# Substitutions in a minibinder against dephospho-CoA kinase

The target was GTP-dependent dephospho-CoA kinase from Thermoprotei.

Target sequence: MRTHLKLREELREACRIPLGVAIYREPREAVLLIRELIQAVRPPMLISVGDFVTANLWHSGLRPDIAIVDLRVMRRASERDVRGMLGKGYVVLRCVNPPGTLTQDAITRVKDAVRAAEEGSRALLIVEGEEDLLALPAIAFAPDRSIVVYGLWLGAAVAVICHPYVKRGVKRFMREGFTEA

Starting binder sequence: DDDDEDEEELKKMFKAIKKLHKEYKKVSSKSSKKKKIAFYIINAASGLNFFFKTGGKDPEIIDEINEIEKEIQ

All structures and effects on binding were computed predictions, not measurements.

## 1. N43L and S46I

Binder Asn43 and Ser46, on helix 2, hydrogen-bonded to the backbone of target Ile161 and Gly20, respectively. In the N43L/S46I design, predicted recognition of the target was far poorer than in the starting sequence, which remained the parent. No reliable pose emerged, plausibly because hydrocarbon side chains cannot supply those hydrogen bonds.

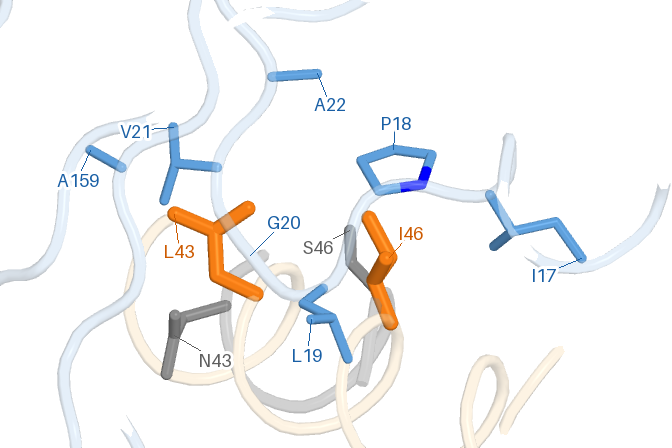
N43L and S46I overlaid on the parent pose near target Leu19, Gly20 and Val21, with old side chains gray, new ones orange and target residues blue. In every panel, a dashed line is a polar contact in that particular model; the description keeps to bonds found in a majority of the models.

## 2. E9G

Binder Glu9, on helix 1, formed a salt bridge with target Arg168. In this model, E9G appeared to leave the binder better at binding, and it was kept. Gly9 only grazed target Tyr165, while binder Phe51 gained contact with target Val166. A small shift in packing may have outweighed the lost bridge.

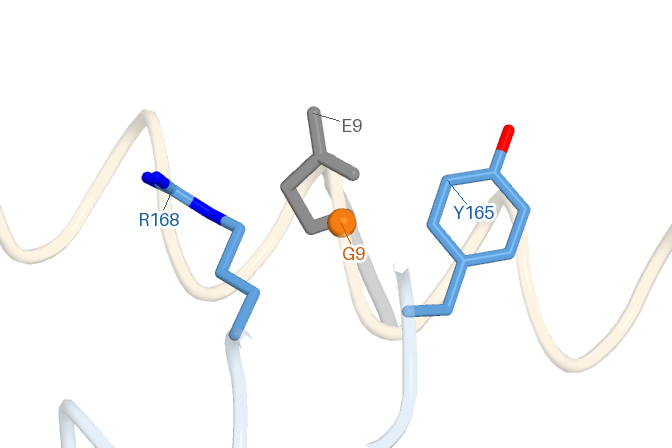
E9G beside target Tyr165 and Arg168.

## 3. D6Q and A16Y

On helix 1, binder Asp6 paired with target Arg172 and Arg175 but lay near the like-charged Glu176; binder Ala16 had no stable contact. Per the model, binding after D6Q/A16Y moved upward, and both entered the parent sequence. Gln6 still lay against target Arg172, while Tyr16 hydrogen-bonded to target His163 and packed against it and Tyr165. The added ring or relief of repulsion could have helped, although binder Asp2 now approached target Glu176.

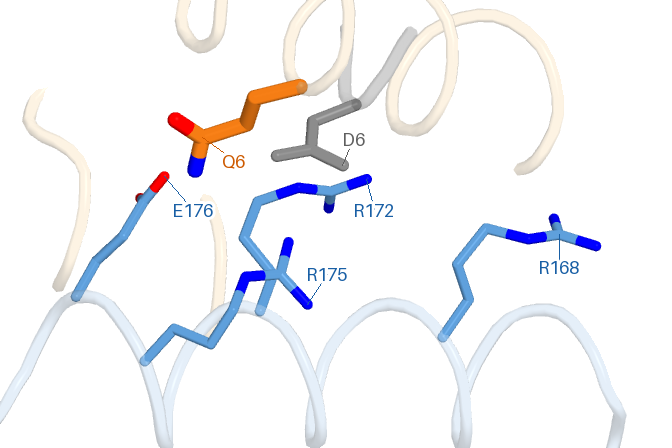
D6Q near target Arg172, Arg175 and Glu176.

## 4. K36L and F50W

On helix 2, binder Lys36 touched target Ala40, and binder Phe50 nestled among target Cys15, Ile17, Leu19 and Phe173. With K36L/F50W, predicted recognition was far poorer than in the parent sequence, and the pair was dropped. Leu36 retained its contact, whereas Trp50 lost target Cys15 and Ile17 and gained Val170. The larger ring probably fitted poorly, though it was not tested alone.

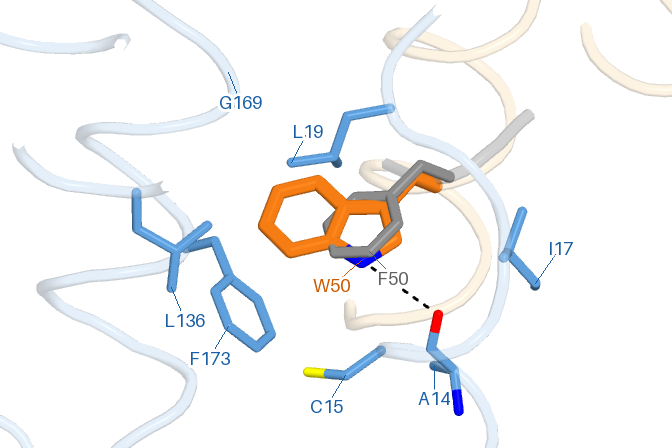
F50W among target Cys15, Ile17, Leu19 and Phe173.

## 5. M13K and F39Q

Binder Met13 rested on target Tyr165, and binder Phe39 on the target helix bearing Leu33, Glu36, Leu37 and Ala40. In this model, M13K/F39Q appeared to make binding much worse, and neither was kept. The binder could not be placed with confidence, perhaps because both of its helices had lost hydrophobic packing.

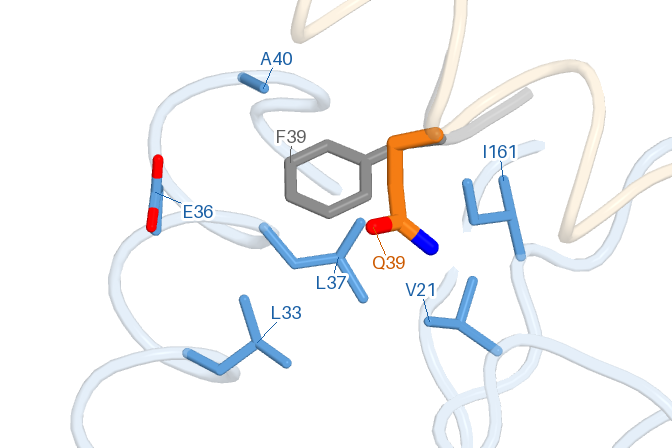
F39Q overlaid on the parent pose near target Leu33, Glu36, Leu37 and Ala40.

## 6. G9E and K12E

Binder Gly9 had no lasting contact, and binder Lys12 leaned on target Tyr165. Modelled binding after G9E/K12E rose, making this design the parent sequence. The restored Glu9 made a backbone hydrogen bond with target Arg168 and a salt bridge with Arg172. Glu12 stayed against target Tyr165 and paired with Arg168. Since removing Glu9 had helped earlier, its value may have depended on having an acidic neighbor instead of lysine.

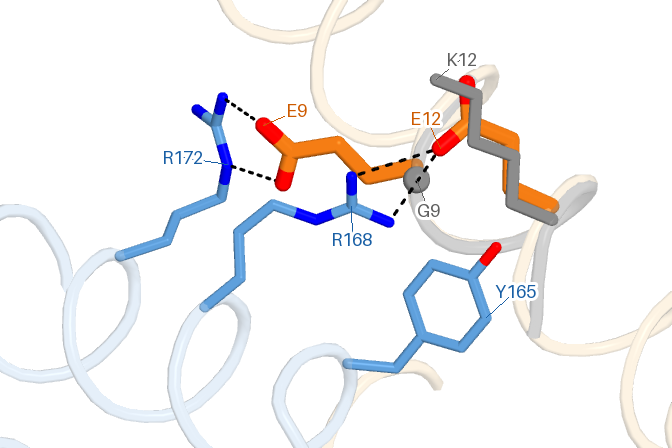
G9E and K12E near target Tyr165, Arg168 and Arg172.

## 7. F39W and K53A

Binder Phe39 lay on the target helix around Leu37, and binder Lys53 touched target Ile17. In the F39W/K53A design, predicted recognition about equalled that of the parent sequence, which was retained. Trp39 exchanged target Leu33 for Val21, Ala53 scarcely reached the target, and binder Thr54 lost target Ala14. The substitutions may have been individually tolerated or may have offset each other.

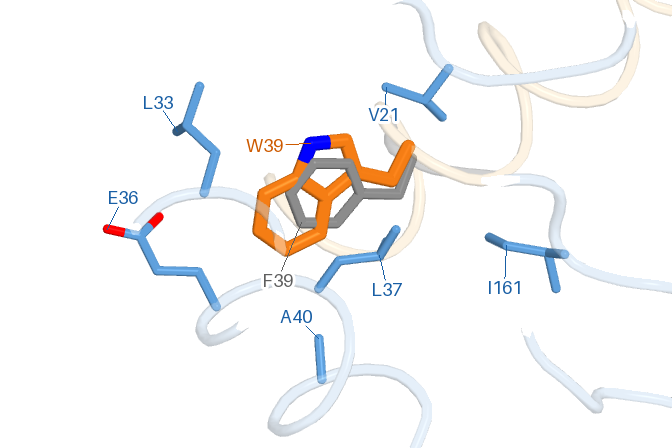
F39W near target Val21, Leu33, Leu37 and Ala40.

## 8. E12V and G47M

Binder Glu12 engaged target Tyr165 and Arg168, while binder Gly47 only brushed target Pro18 and Leu19. In this model, E12V/G47M appeared to weaken binding, and the pair was discarded. Val12 lost the salt bridge, and Met47 reached target Leu19, Val166 and Gly169. Binder Thr54 gained target Leu11, but binder Glu9 lost its hydrogen bond, Phe50 lost target Cys15, and Phe51 lost target Leu19. The missing charge or crowding by methionine could have been responsible.

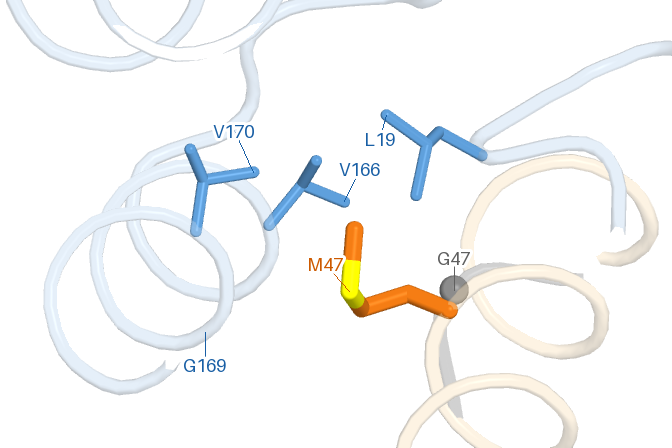
G47M among target Leu19, Val166, Gly169 and Val170.

## 9. E7K and M13F

Binder Glu7 had no regular partner on the target, and binder Met13 touched target Tyr165. Per the model, binding after E7K/M13F moved downward, so the parent sequence stood. Lys7 found no partner either, and Phe13 added target Val166, but binder Glu9 and Glu12 lost their polar bonds to target Arg168. The rigid ring may have shifted helix 1, or the added positive charge may have disfavored this arginine-rich surface.

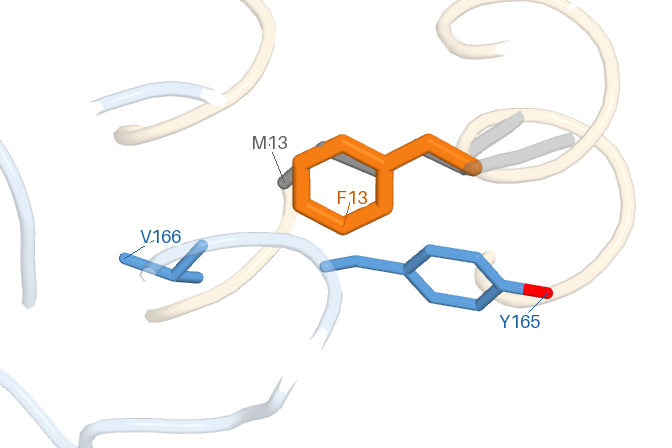
M13F beside target Tyr165 and Val166.

## 10. Y40F

Binder Tyr40, on helix 2, sat against target Val41 and Ile161. With Y40F, predicted recognition was about the same as in the parent sequence, and tyrosine stayed. Phe40 made the same contacts, suggesting that the hydroxyl contributed little.

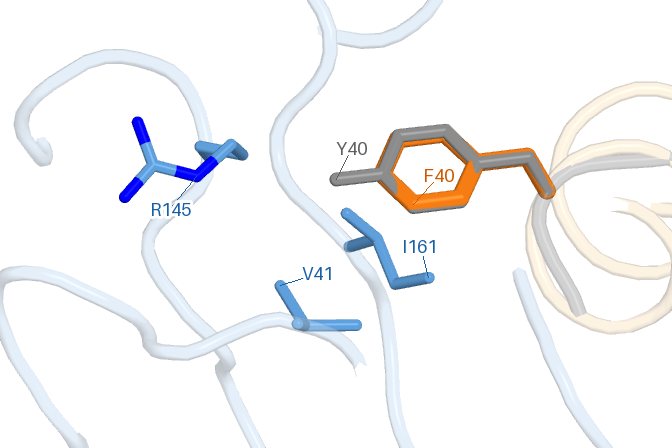
Y40F near target Val41, Arg145 and Ile161.

## 11. E9K and S46T

Binder Glu9 engaged target Arg168 and Arg172, and binder Ser46 hydrogen-bonded to the backbone of target Gly20. In this model, E9K/S46T appeared to leave the binder far worse at binding, and neither was carried forward. There was no dependable pose to inspect. Lysine may have repelled the arginines, or threonine's extra methyl may have crowded the target loop.

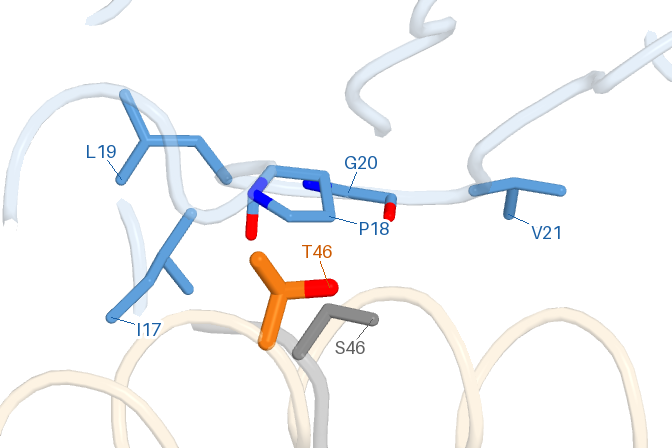
S46T overlaid on the parent pose near target Leu19, Gly20 and Val21.

## 12. E23K and G55A

Neither binder Glu23, on helix 1, nor Gly55, on helix 2, consistently touched the target. Computed binding after E23K/G55A went up, and both joined the parent sequence. The new residues also lacked steady contacts, though binder Asn49 now met target Ile17. The contacts did not readily explain the gain; alanine may have steadied helix 2.

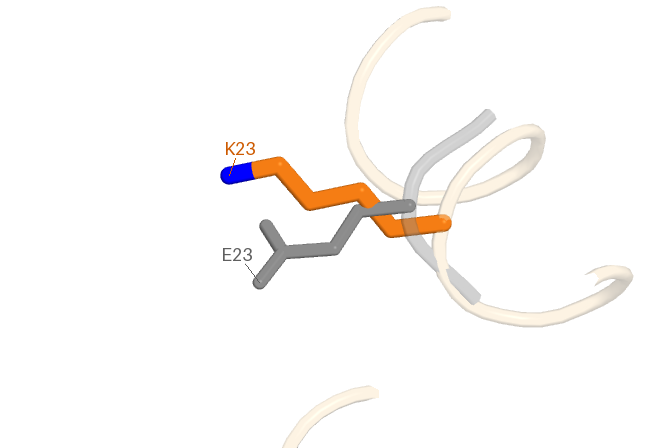
E23K, with no target residue close enough to be drawn.

## 13. M13F and F50K

Binder Met13 touched target Tyr165, and binder Phe50 occupied the hydrophobic patch around target Leu19 and Phe173. In the M13F/F50K design, predicted recognition was far poorer, leaving the parent sequence unchanged. No trustworthy pose was found. Burying lysine in that patch was probably costly, though M13F had also featured in an earlier decline.

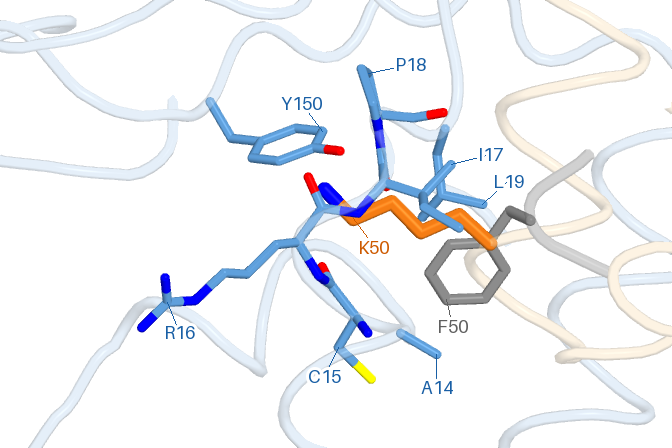
F50K overlaid on the parent pose near target Cys15, Ile17 and Leu19.

## 14. Y16L and N43L

Binder Tyr16 engaged target His163 and Tyr165, and binder Asn43 bonded to the backbone of target Ile161. In this model, Y16L/N43L appeared to weaken binding greatly, and both were dropped. The binder's placement was uncertain. Leucine could replace neither side chain's hydrogen bond, a possible cause consistent with the earlier N43L design.

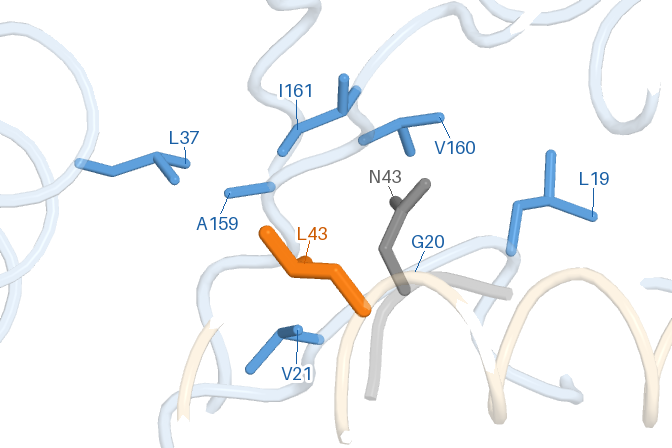
N43L near target Ala159, Val160 and Ile161.

## 15. D2S and D3K

Binder Asp2 lay near the like-charged target Glu176, and binder Asp3 had no persistent contact. Per the model, binding after D2S/D3K moved neither up nor down appreciably, so the parent sequence was retained. Ser2 hydrogen-bonded to target Arg172 and Glu176, while Lys3 stayed unengaged. Such bonds at a helix end may have added little because water competes for them.

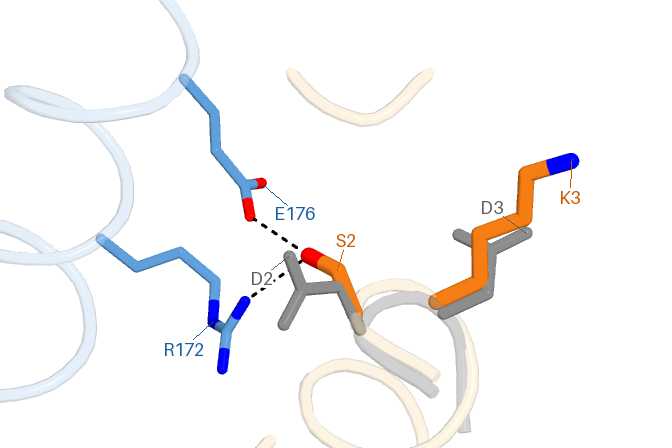
D2S and D3K with target Arg172 and Glu176.

## 16. F50N and F51E

Binder Phe50 covered target Cys15, Ile17, Leu19 and Phe173, and binder Phe51 covered target Leu19, Val166, Gly169 and Val170. With F50N/F51E, predicted recognition was far poorer than in the parent sequence, and neither was kept. The model settled on no convincing pose, probably because polar and charged groups were ill suited to this nonpolar surface.

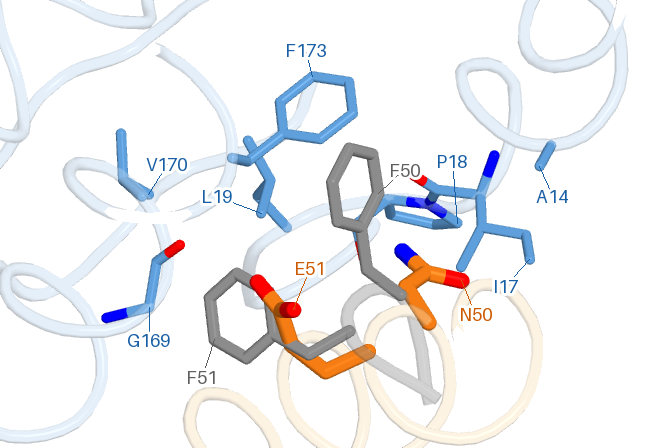
F50N and F51E overlaid on the parent pose near target Ile17, Leu19, Val170 and Phe173.

## The resulting binder

Design 12 was the best overall, carrying D6Q, K12E, A16Y, E23K and G55A. Its interface was modelled with confidence, and its predicted binding was far better than at the start.

Final binder sequence: DDDDEQEEELKEMFKYIKKLHKKYKKVSSKSSKKKKIAFYIINAASGLNFFFKTAGKDPEIIDEINEIEKEIQ

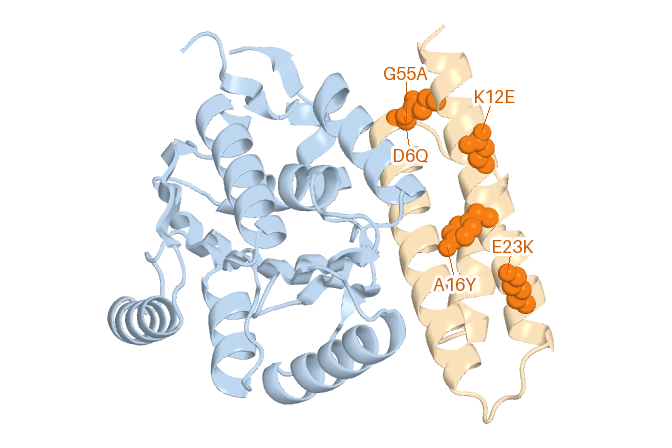
The final complex, with the target pale blue, the binder pale orange and side chains that differ from the start as orange spheres.

## What the predictions favored

On binder helix 2, the predictions favored aromatic packing: phenylalanines at 50 and 51 around target Leu19, a ring at 39 against target Leu37, and tyrosine or phenylalanine at 40. Between these, the compact polar Asn43 and Ser46 hydrogen-bonded to the target backbone.

On binder helix 1, they favored Glu9 and Glu12 together facing target Arg168 and Arg172, neutral Gln6, flexible Met13 on target Tyr165, and Tyr16 reaching target His163.

The changes to avoid, inferred from paired substitutions, were polar or charged residues at binder positions 13, 39, 50 and 51, hydrophobic or branched replacements at 43 and 46, extra bulk at 13, 47 and 50, lysine at 9, and aliphatic residues at 12 and 16. New contacts did not improve predicted binding when established ones were lost from around target Leu19 or from the glutamate pair.